# Side-chain swaps in a minibinder against a HutD family protein

The binder covered a stretch of β-strands on a HutD family protein, along with the loops bordering them. This surface mixed nonpolar patches with charged side chains and backbone groups available for hydrogen bonding.

Target sequence: MIVPVQLSTLPVTPWKNGAGETREIVCVPSPDAPFLWRASIATLQNDGPFSCFPGVDRVITLLAGQPLRLKGEAIDHALTLWQPWAFAGEWPLRSEGIREPGLDFNIMTQRNRAAAEVRVVDDIQTPGDEGVAWVLQGRWQLGERQCEAQSGIFWHQQTPGELAPLTTDALLLLTTIVRR

Starting 69-residue minibinder: MSEEEERLLELYFIRLQAVIREGFEGQEALDKMRAIAEDFAEENDYDLEPLLEGVEPVYEAYKEIRGLH

Folding the sequences together gives this model.
Amino acid sequence: MIVPVQLSTLPVTPWKNGAGETREIVCVPSPDAPFLWRASIATLQNDGPFSCFPGVDRVITLLAGQPLRLKGEAIDHALTLWQPWAFAGEWPLRSEGIREPGLDFNIMTQRNRAAAEVRVVDDIQTPGDEGVAWVLQGRWQLGERQCEAQSGIFWHQQTPGELAPLTTDALLLLTTIVRR
Amino acid sequence: MSEEEERLLELYFIRLQAVIREGFEGQEALDKMRAIAEDFAEENDYDLEPLLEGVEPVYEAYKEIRGLH
């Protein structure tokens, strides 16, 4: 299945702590965990804690807004625009330095069942049969669809085929999933 | 359950979740999800009753997970 995604049409779900909102792109189920892998876009409204996800690997990428800090006991990471950062779902993290609403892109995988690679690319790609492509800049041919910023596709059990830049300034946030 | 059946049911659950991703809520969402269960059962020669029994649990579980970050 290959599904188009647009930021403007994704429904918003508030966080329990009230510090933000989530737009879910896809949640692939697992028989023995809450999910196998999940892709979402969060609106960062205020500083606050992240949820704990035991046994989950995470990758966060800032899509829009000012740089912010992700802090924990032994962790102090500067999250900057379009720089994917990997971390463990067990880490007790909070965000700091949010002055205006921002957007981040989130990939979560069940560590024992799947792995994710998250990259910013500007060239032709031929991904496998599970992933998400999110346009950061310019225009892209994503299989049979043309997409611009704030849109993309997800795919599951079916490769989208070729992902190709259509403009010289094109950048794509590409997530590929591999099952263990 | 077979590996092929598990993969097929993954597609089913993702189709159900799409109703919520499209912005439908409450009874309208549940009715659309039940229509998907009917179509899936016919398309794949599946018993309808087990698929229908799964609709409300999927709706509630999926809404809960979406609120977590």

The binder met the target through helix 1, helix 3 and its C-terminal tail. Each variant was made from, and compared with, the best design so far, called the parent sequence. All structures and outcomes here were computed, so they are plausible predictions that no measurement has confirmed.

## 1. E10M and K63Y

Together, E10M and K63Y were predicted to be very harmful. In helix 1, binder E10 had rested against target P29, hydrogen-bonded to H156 and Q157, and formed a salt bridge with R179. Binder K63, in helix 3, had no lasting contact. The variant could not be placed reliably on the target. Losing the carboxylate was a plausible cause, though the swaps were not separated.

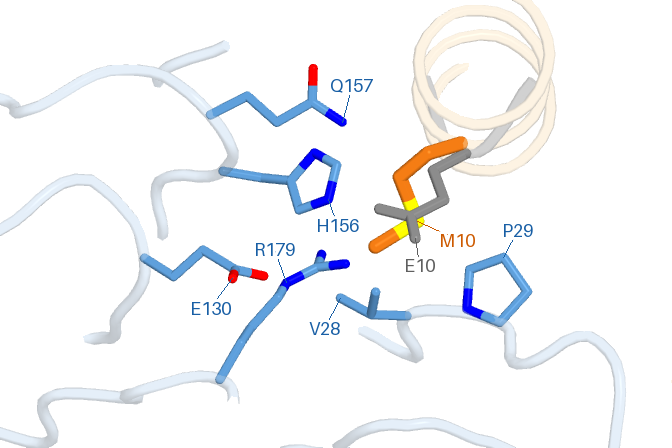
E10M laid onto the earlier design's pose, with the old side chain gray, the new one orange and target residues including P29, H156, Q157 and R179 blue. Here and below, any dashes link polar atoms that lie close in one sampled model; some don't hold up in repeat predictions, and the text doesn't count them.

## 2. E10D and K63L

With E10D and K63L, the design was far less likely to bind, by the model. Again no dependable bound arrangement emerged. Aspartate preserved the negative charge at binder position 10, so either its shorter reach mattered or replacing K63 carried a cost of its own.

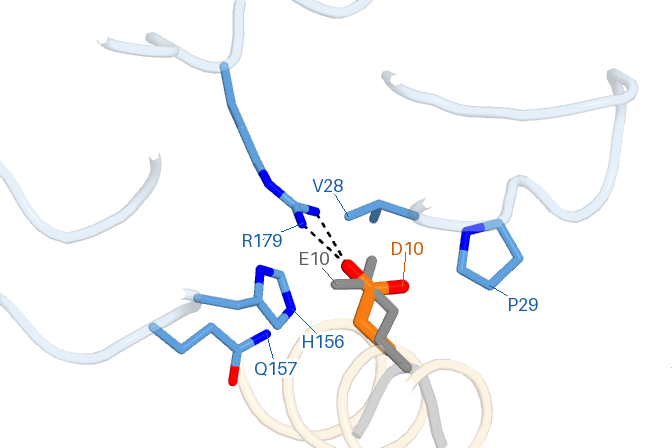
E10D with target V28, P29, H156, Q157 and R179.

## 3. E10D

E10D alone had a strongly negative predicted effect. Shortening this side chain by a methylene group was enough to leave the binder's placement uncertain, even with K63 intact. Glutamate's length was probably needed to reach target H156, Q157 and R179. The starting design remained the parent sequence.

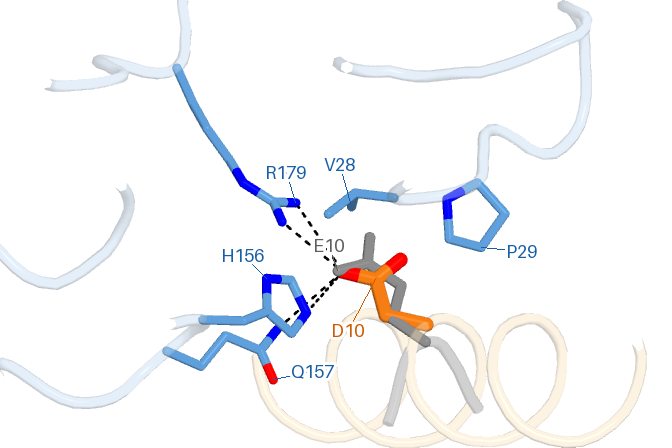
The single swap E10D beside target P29, H156, Q157 and R179.

## 4. Q17W

Q17W was predicted to be harmless, with no clear benefit. Binder Q17, in helix 1, had lain against target C27 and hydrogen-bonded to its backbone. Tryptophan gave up that bond and spread along the target strand from E24 to C27. The wider packing may have just offset the lost polar contact, and the swap was not kept.

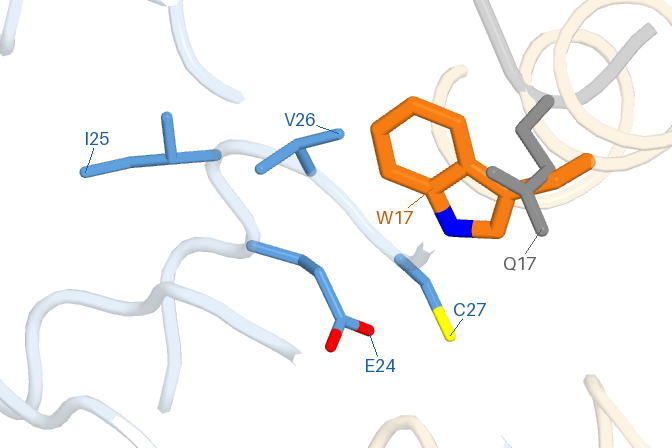
Q17W with target E24, I25, V26 and C27.

## 5. G67A

The modelled interaction was about as strong after G67A. At the end of helix 3, glycine had only grazed target T13, P14 and W15. Alanine sat against target K16 with a hydrogen bond between their backbones, and binder E64 gained a salt bridge to the same lysine. However, binder R66 and L68 lost their backbone hydrogen bonds to target R38. The gains and losses apparently cancelled, and the parent sequence stayed unchanged.

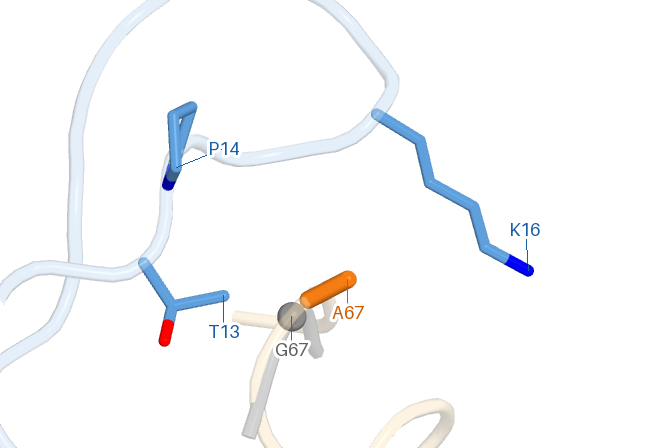
G67A near target T13, P14 and K16.

## 6. R21E

R21E made the design less likely to bind, by the model. The helix 1 arginine had hydrogen-bonded to the backbone of target I25 and leaned on F154. Glutamate cannot donate such a bond and might be repelled by nearby target E24, but with no reliable placement for the variant, both explanations were inferences. R21 was retained.

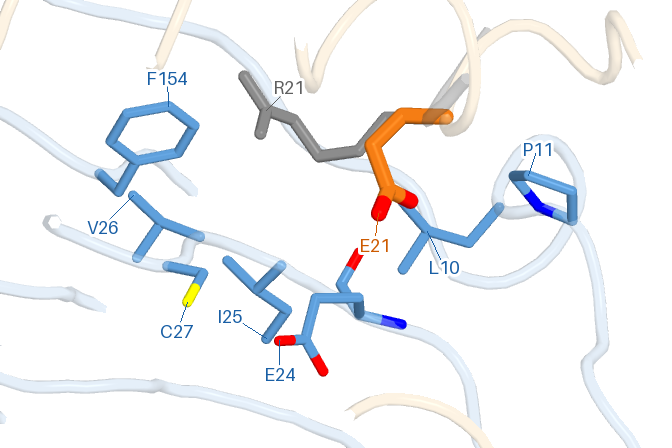
R21E among target residues including E24, I25 and F154.

## 7. Y62L

The modelled interface improved greatly with Y62L. In helix 3, tyrosine had contacted target E24 and C27 and hydrogen-bonded to E24, whereas leucine kept only the C27 contact.

Other contacts rearranged. Binder I65 moved from target P34 to F35, and the backbone hydrogen bond of binder R66 switched from target R38 to T22. Binder R21 reached target L10, while binder L11 left target H156. A smaller hydrophobic side chain may have let the helices settle more comfortably, outweighing the lost bond to E24. This variant became the parent sequence.

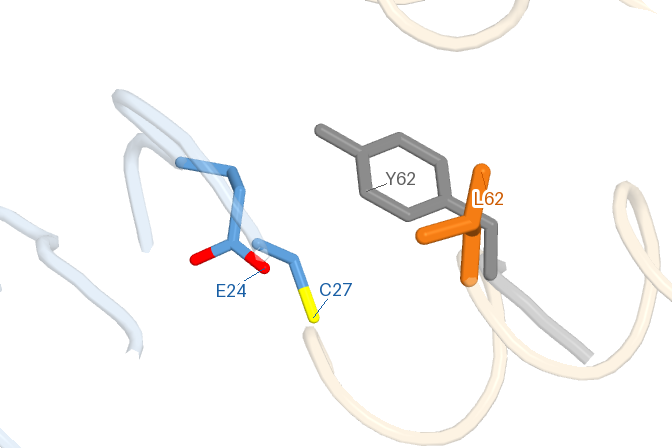
Y62L beside target E24 and C27.

## 8. R7A and G67Q

Combining R7A with G67Q was predicted to be helpful. In helix 1, alanine kept the backbone hydrogen bond to target Q157 but lost arginine's packing there. At binder position 67, glutamine lay against target K16, which glycine had merely brushed. Binder L11 also regained target H156, and binder R66 added packing against target T22. Either swap could have been responsible on this evidence, and both were carried forward.

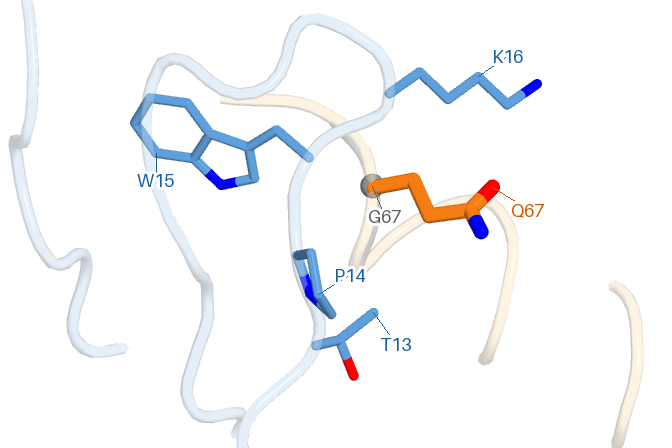
G67Q with target T13, P14, W15 and K16.

## 9. E10Q and L62A

The modelled interaction got much weaker with E10Q and L62A. Binder Q10 still touched target P29 and H156, but it lost the hydrogen bond to H156, gained one to the P29 backbone, and replaced the R179 salt bridge with a hydrogen bond. Binder A62 no longer reached target C27. Elsewhere, binder R66 traded its hydrogen bond to target T13 for a salt bridge with E24. The lost charge, the lost hydrophobic bulk or both could have done the damage, and neither swap was kept.

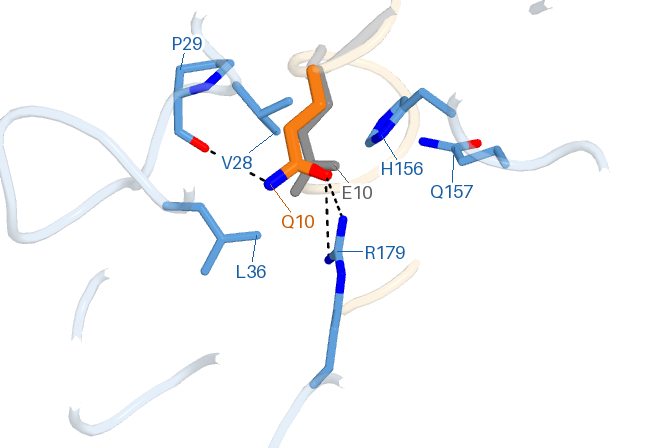
E10Q among target residues including V28, P29, H156 and R179.

## 10. A7R

The reversal A7R had an essentially neutral predicted effect. Arginine added packing and a side-chain hydrogen bond to target Q157 on top of the existing backbone bond, to no evident advantage. Since either residue served at position 7, G67Q was the likely source of the gain in variant 8. The parent sequence kept A7.

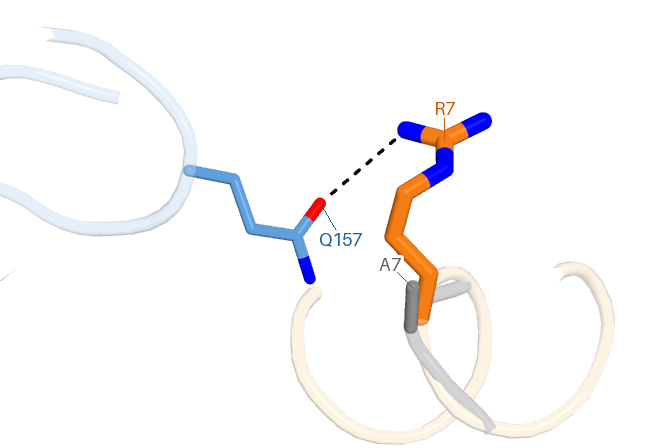
A7R next to target Q157.

## 11. R15M

With R15M, the design was more likely to bind, by the model. This helix 1 arginine had only skimmed target M1, and the new methionine made no persistent contact, so local contacts did not explain the gain. The binder shifted, however, bringing its L9 onto target P29, S30 and P31. Binder E10 left P29, and binder A7 lost its backbone bond to target Q157. The benefit was probably indirect, and M15 joined the parent sequence.

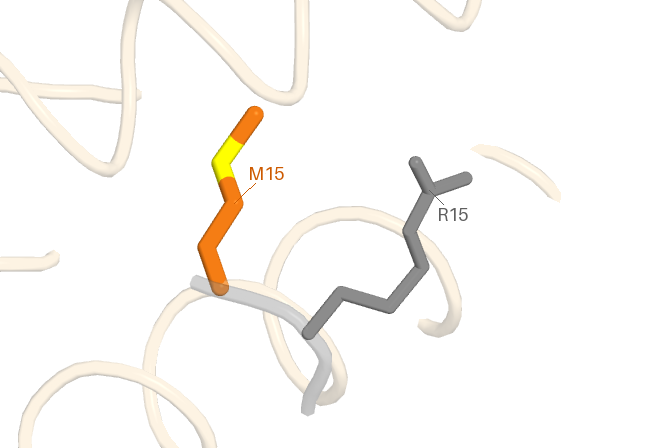
R15M with the old binder laid onto the new pose and no target residue near enough to draw.

## 12. L62K

L62K was predicted to be severely harmful. Binder L62 had been nestled against target E24 and C27, and the lysine variant had no trustworthy bound position. Although pairing with E24 might look attractive, a long, charged side chain probably fitted poorly against the largely nonpolar C27. Leucine stayed.

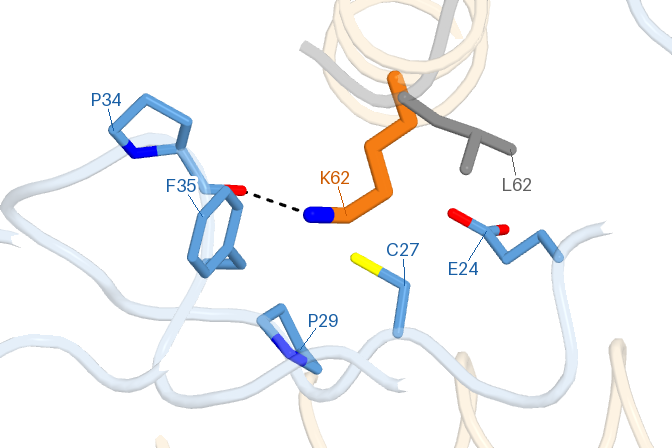
L62K with target E24, C27, P29, P34 and F35.

## 13. I20L and E25S

The modelled interface deteriorated with I20L and E25S. In helix 1, binder I20 had pressed against target E24, while leucine made only glancing contact with P11. Binder E25, in a loop, had grazed target T13, and serine found no steady partner. Binder Q17 also lost target V26. The isoleucine's packing seemed the more substantial loss, but neither swap was tested alone, and both were dropped.

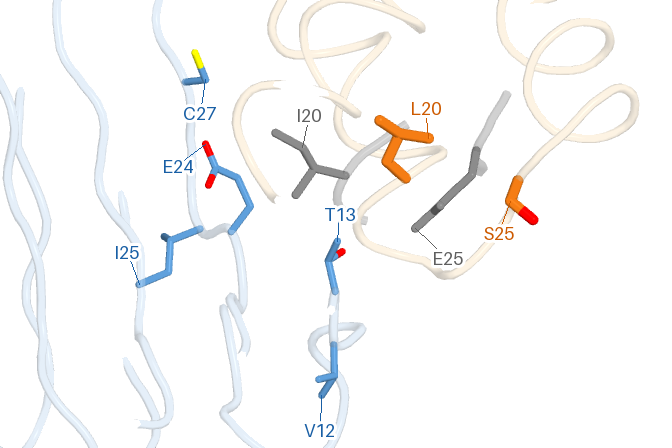
I20L and E25S near target residues including T13, E24 and I25.

## 14. L16I and I20Y

For L16I with I20Y, the predicted effect was strongly negative. Binder L16, in helix 1, had packed against target C27, a contact isoleucine did not maintain. Binder Y20 lay against target P11 and E24 and hydrogen-bonded to their backbones. Other contacts appeared too, but binder A61, L62 and L68 lost their packing on target P34, E24 and S51, respectively.

The bulky ring may have displaced helix 3 and the tail, or the β-branched isoleucine may have suited helix 1 poorly. The parent sequence was retained.

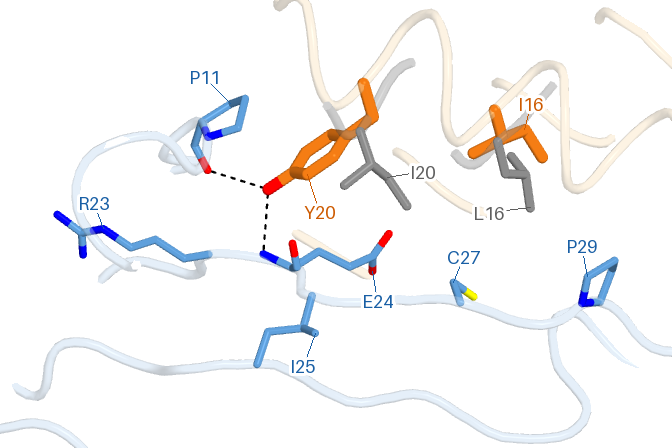
I20Y and L16I with target residues including P11, E24 and C27.

## 15. Q17D

Q17D left the design about as likely to bind, by the model. Binder Q17 had rested on target V26 and F154, whereas the shorter aspartate only brushed M1, V3 and F154. Binder F13 gained target F154 and binder R21 bonded to the backbone of target I25, perhaps in compensation. The swap was not adopted.

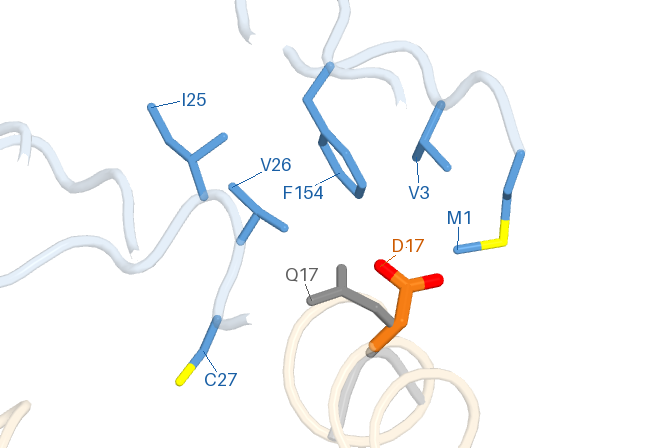
Q17D among target residues including M1, V3, V26 and F154.

## The final design

The best design was variant 11, carrying R7A, R15M, Y62L and G67Q. By the model, it was far more likely to bind than the starting design, and its interface was predicted with confidence.

Final sequence: MSEEEEALLELYFIMLQAVIREGFEGQEALDKMRAIAEDFAEENDYDLEPLLEGVEPVYEALKEIRQLH

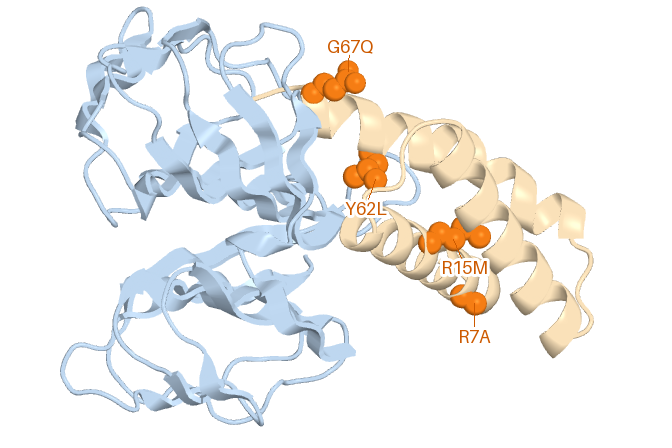
The whole final complex, with the target pale blue, the binder pale orange and the side chains that differ from the start as orange spheres.

## What this target wants from a binder

The predictions favored hydrophobic packing around the target strand from E24 to V28 and the following loop, supplied by binder L9, F13, L16, I20 and L62. Position 62 gave the clearest lesson, with leucine faring far better than tyrosine or lysine. Beside this patch, they favored glutamate at binder position 10, within reach of target H156 and Q157.

At the binder's other end, I65 through H69 covered target residues including W15, K16, F35 and F53, with glutamine apparently preferred over glycine at position 67. Methionine was favored over arginine at binder position 15, while positions 7 and 17 tolerated the swaps tried.

The predictions argued against shortening binder E10, putting lysine at 62 or reversing the charge of R21. Changes to L16 and I20 also looked unfavorable, although that evidence came only from paired swaps.